Scientist: The binder covers a surface formed by helices and neighbouring strands on a RelE/ParE family toxin, from a type II toxin-antitoxin system of Mucilaginibacter sp. Hydrophobic and charged side chains lie side by side there.

The target is: MAGRVILSAKAYADIDRIVEFNNNRNKSDIYSKKFIKSLYQQLKILENHKTVGIKIVEENIYVFIWDQYYIFYNLTGHDNVEISSIYHQKENVSR

The starting minibinder, 71 residues long, is: MSKKEEVKNAIKFMEKKIKKAKKKGINTDELEKKLEEAKEIVKNGKDEEEIYESVSDNAIKFLPELLEILN

How do they fit together?

Colleague: The binder's first helix lies against target Ala9, Tyr12 and Asp16. Its third runs from target Ile6, on a strand, to the target helix bearing Lys33, Ile36 and Tyr40. All structures and outcomes here are computed predictions, with nothing measured in a lab.

Scientist: Call the best design so far the template. What does mutating binder Lys17 to His do?

Colleague: The modelled interface improves greatly, and this design becomes the template. Lys17, in the first helix, forms salt bridges with target Asp16 and Glu20, whereas histidine hydrogen-bonds to Asp16. A compact polar side chain may suit this acidic spot better than a long, flexible one.

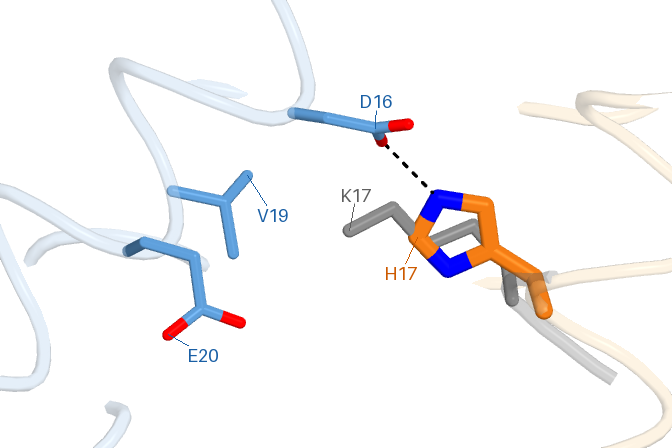
Binder Lys17 to His, with the old side chain gray, the new one orange, and target Asp16, Val19 and Glu20 blue. Only one of the repeated predictions is pictured each time, with dashes for its possible hydrogen bonds; the text counts only contacts that most of the models share.

Scientist: And Ser56 to Gly, in the binder's third helix?

Colleague: It outperforms the template in silico and is carried forward. Serine rests against target Ile6 and hydrogen-bonds to the backbone of target Leu7, while glycine only grazes target Val5 and Ile6. Binder Tyr52 gains contact with target Glu82, and binder Glu53 shifts from target Arg4 toward His78 and Asn80. Removing the side chain may let the helix settle differently against the strands.

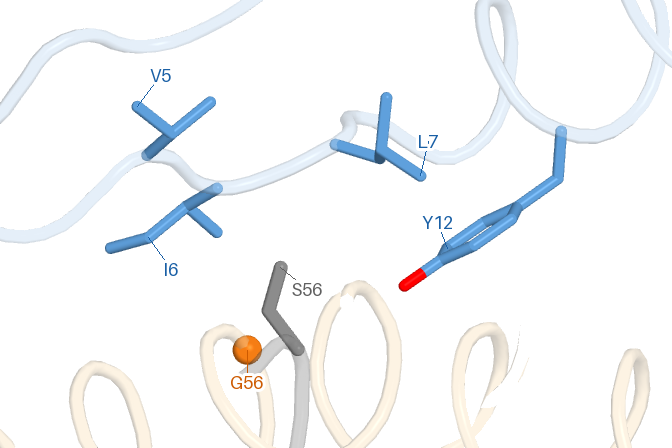
Binder Ser56 to Gly, beside target Val5, Ile6, Leu7 and Tyr12.

Scientist: What about binder Ile60 to Met?

Colleague: The modelled interface improves, so Met60 joins the template. Isoleucine at this stage touches target Val5, Leu7 and Tyr40. Methionine keeps those and also reaches target Leu43, suggesting that a longer, unbranched chain fits this hydrophobic patch better. Binder Leu63 also gains contact with target Ile15.

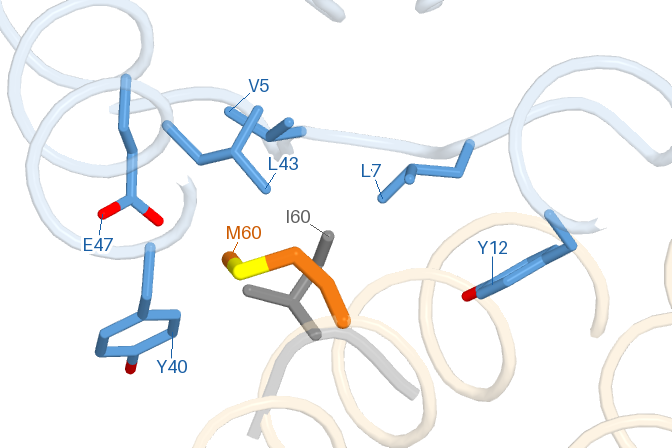
Binder Ile60 to Met, among target Val5, Leu7, Tyr40 and Leu43.

Scientist: How does binder Asp57 to Tyr fare?

Colleague: It underperforms badly in silico, so the template stands. Aspartate, in the third helix, lies against target Arg4, close to the like charge of target Glu47. Tyrosine still touches Arg4, but its bulk, or the loss of negative charge beside the arginine, may outweigh any relief from repulsion.

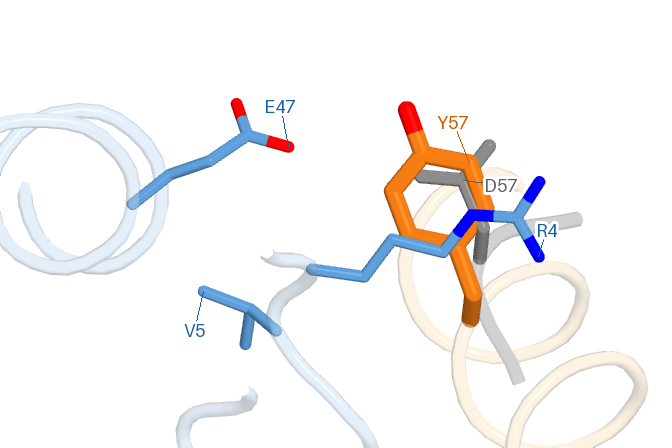
Binder Asp57 to Tyr, near target Arg4, Val5 and Glu47.

Scientist: Further along that helix, what comes of Leu63 to Ile?

Colleague: The design performs about the same in silico, and leucine stays. Leucine touches target Ile15, while isoleucine also meets target Leu7, Tyr12 and Ile36. Either hydrophobic shape seems acceptable, and touching more residues brings no predicted advantage.

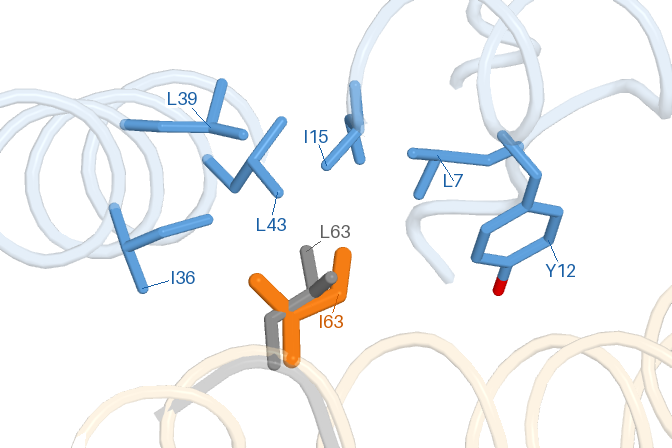
Binder Leu63 to Ile, among target Leu7, Tyr12, Ile15 and Ile36.

Scientist: What happens with binder Tyr52 to Glu?

Colleague: The modelled interface deteriorates sharply, and the mutation is dropped. Tyrosine, early in the third helix, lies against target Ile6 and Glu82 and hydrogen-bonds to the latter. The variant cannot be placed reliably, so its contacts are unknown. Plausibly, glutamate gives up the ring's packing and repels Glu82.

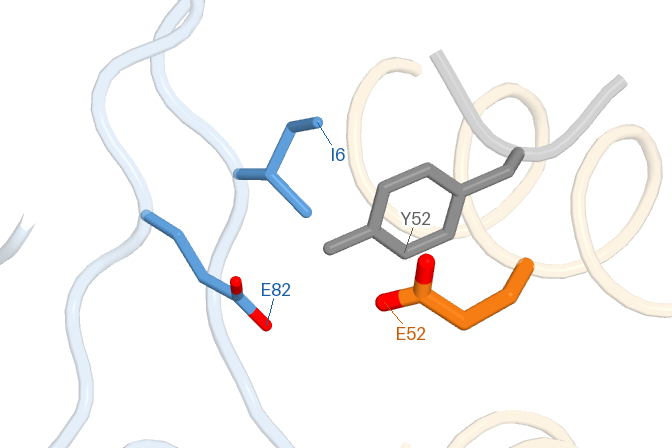
Binder Tyr52 to Glu, with target Ile6 and Glu82.

Scientist: And binder Leu63 to Arg?

Colleague: That design falls far below the template in silico and is set aside. Leucine touches target Ile15, but with arginine the binder's position is too uncertain to assign contacts. Since isoleucine is tolerated, the likely problem is a long, charged side chain in hydrophobic surroundings.

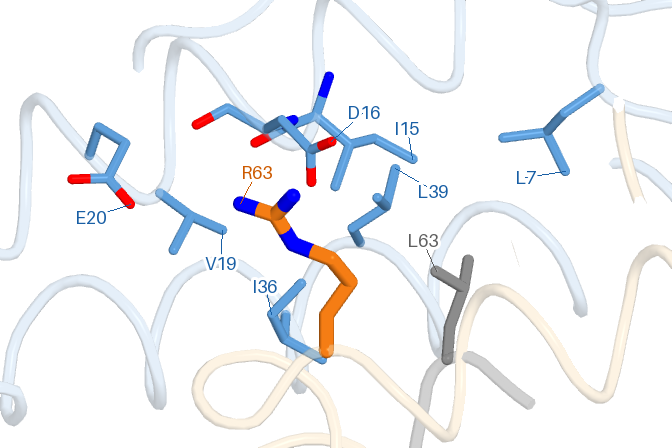
Binder Leu63 to Arg, laid onto the template's pose near target Leu7, Ile15, Val19 and Ile36.

Scientist: In the binder's first helix, what does Glu6 to Asp do?

Colleague: It underperforms in silico, so glutamate stays. Both acids touch target Ser8 and hydrogen-bond to the backbone of target Ala9. Elsewhere, despite some new contacts, binder Met60 loses target Leu7 and binder Leu63 loses target Ile15. The shorter chain may keep its hydrogen bond by shifting the binder.

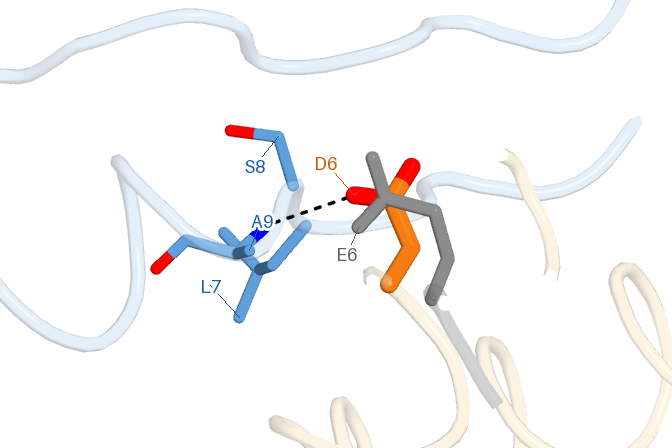
Binder Glu6 to Asp, beside target Leu7, Ser8 and Ala9.

Scientist: What about Glu6 to Pro at the same position?

Colleague: The modelled interface deteriorates greatly, and the template is unchanged. Proline loses both the contact with target Ser8 and the hydrogen bond to target Ala9, and only brushes target Tyr12. Its side chain cannot hydrogen-bond, and it may also disturb the helix.

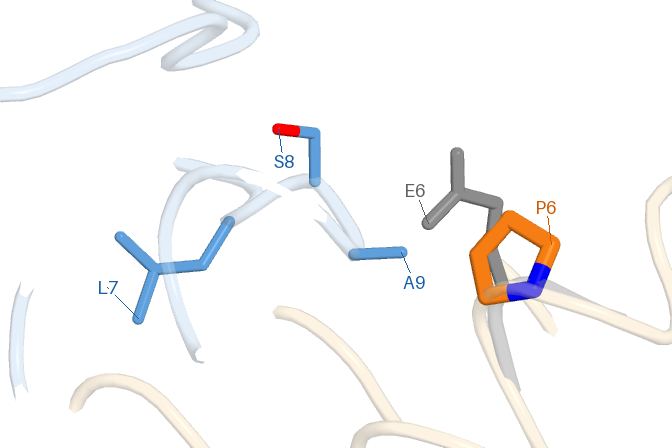
Binder Glu6 to Pro, beside target Leu7, Ser8 and Ala9.

Scientist: How does Lys61 to Met, in the binder's third helix, turn out?

Colleague: It underperforms by a wide margin in silico and is not kept. Lysine only skims target Tyr40, and methionine skims target Tyr40 and Lys44, which explains little. The cost may be indirect, since binder Met60 loses target Leu7 and binder Leu63 loses target Ile15.

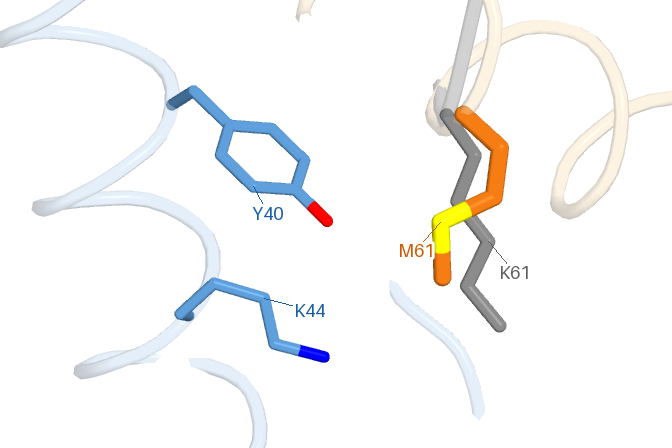
Binder Lys61 to Met, near target Tyr40 and Lys44.

Scientist: What follows from binder Gly56 to Glu?

Colleague: The modelled interface deteriorates severely, so glycine remains. Like glycine, glutamate makes only glancing contact around target Val5 and Ile6. However, binder Tyr52 loses its packing and hydrogen bond with target Glu82, and binder Glu53 loses target Ile6. Together with the serine result, this suggests there is little room for a side chain here.

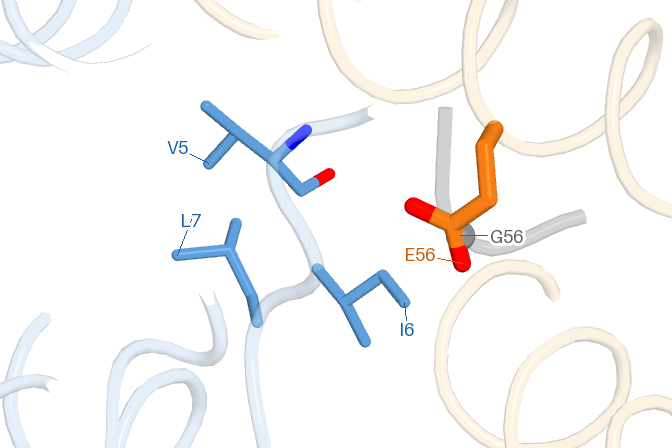
Binder Gly56 to Glu, alongside target Val5, Ile6 and Leu7.

Scientist: And binder Asp57 to Asn?

Colleague: In silico it underperforms heavily, leaving aspartate in place. Asparagine keeps the contact with target Arg4 and even adds a hydrogen bond to the backbone of target Val5. It is about the size of aspartate but neutral, like tyrosine, so lost negative charge is a plausible cause for both results.

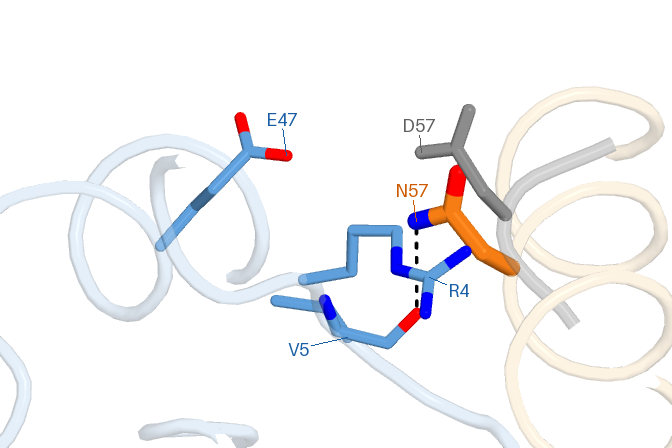
Binder Asp57 to Asn, near target Arg4, Val5 and Glu47.

Scientist: Toward the binder's C-terminus, what does Leu67 to Val do?

Colleague: The modelled interface holds about level, and the template keeps leucine. Both residues lie against target Lys33, Ile36 and Lys37. A smaller hydrophobic group apparently suffices against the isoleucine and the lysines' hydrocarbon stems.

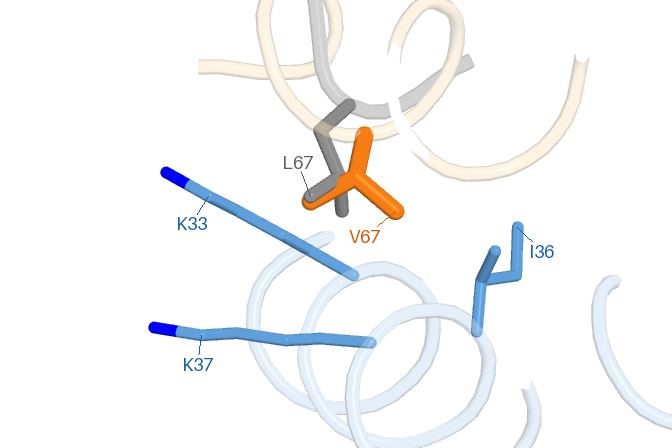
Binder Leu67 to Val, with target Lys33, Ile36 and Lys37.

Scientist: What about binder Lys61 to Ile?

Colleague: This design greatly underperforms in silico, so lysine stays. Its faint contact with target Tyr40 gives way to no consistent contact, and binder Leu63 again loses target Ile15. Both hydrophobic replacements fare poorly, so lysine's charge or polarity may matter, though the contacts do not show how.

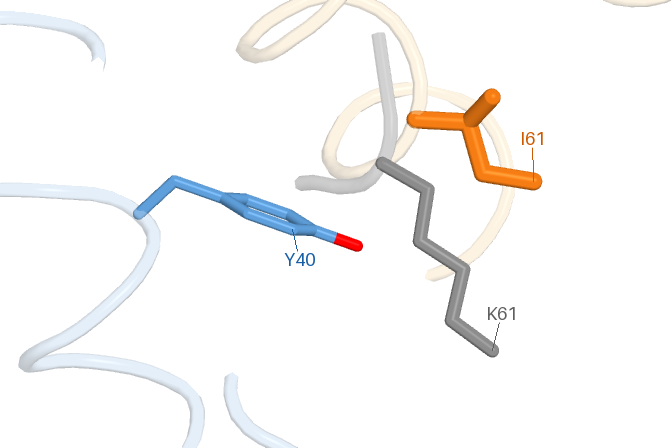
Binder Lys61 to Ile, near target Tyr40.

Scientist: How does binder Glu6 to Gln compare?

Colleague: The modelled interface deteriorates steeply, and glutamate is retained. Glutamine still touches target Ser8 but lacks the hydrogen bond to target Ala9. Aspartate keeps that bond and costs less than glutamine or proline, which suggests that a carboxylate meeting the target backbone matters here.

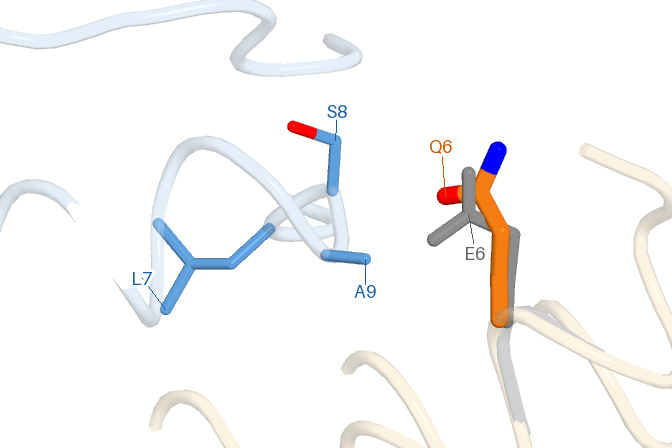
Binder Glu6 to Gln, beside target Leu7, Ser8 and Ala9.

Scientist: And Leu66 to Ser, in the binder's third helix?

Colleague: It underperforms severely in silico and is discarded. Leucine only grazes target Ile36, and serine makes no lasting contact, a difference too small to explain the result. Leucine may instead support the binder's own fold, as it is more hydrophobic and favors helices more than serine does.

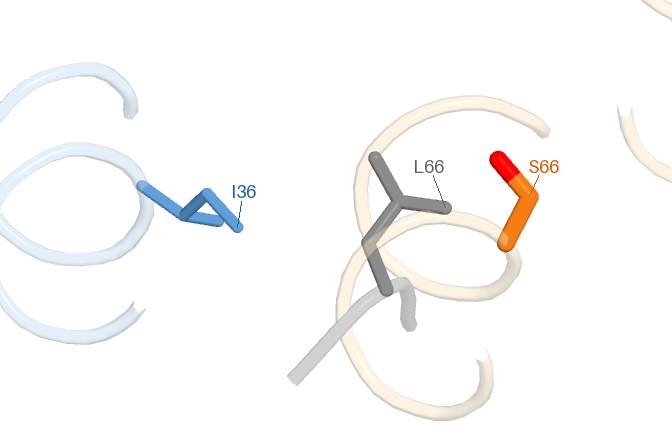
Binder Leu66 to Ser, near target Ile36.

Scientist: Which design comes out best overall?

Colleague: The one combining Lys17 to His, Ser56 to Gly and Ile60 to Met. It far outperforms the starting design in silico, and its interface is predicted with confidence.

Its sequence is: MSKKEEVKNAIKFMEKHIKKAKKKGINTDELEKKLEEAKEIVKNGKDEEEIYESVGDNAMKFLPELLEILN

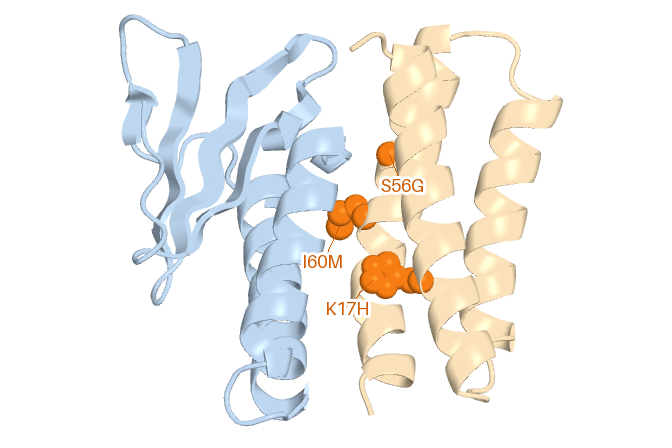
The whole final complex, with the target pale blue, the binder pale orange, and the mutated positions His17, Gly56 and Met60 as orange spheres.

Scientist: So what does this target want from a binder?

Colleague: The predictions favor a hydrophobic centre, with binder Met60 reaching target Val5, Leu7, Tyr40 and Leu43. Beside it, binder position 63 accepts leucine or isoleucine, and 67 accepts leucine or valine. Against the strands, they favor glycine at binder position 56 and tyrosine at 52, the latter meeting target Ile6 and Glu82.

Around that centre, they favor particular polar pairings: binder Glu6 with the backbone of target Ala9, binder His17 with target Asp16, and binder Asp57 beside target Arg4. On the binder, they argue against glutamate at 52 or 56, arginine at 63, shortening Glu6, and neutralizing either Glu6 or Asp57. They also favor keeping binder Lys61 and Leu66, even though both make little contact with the target.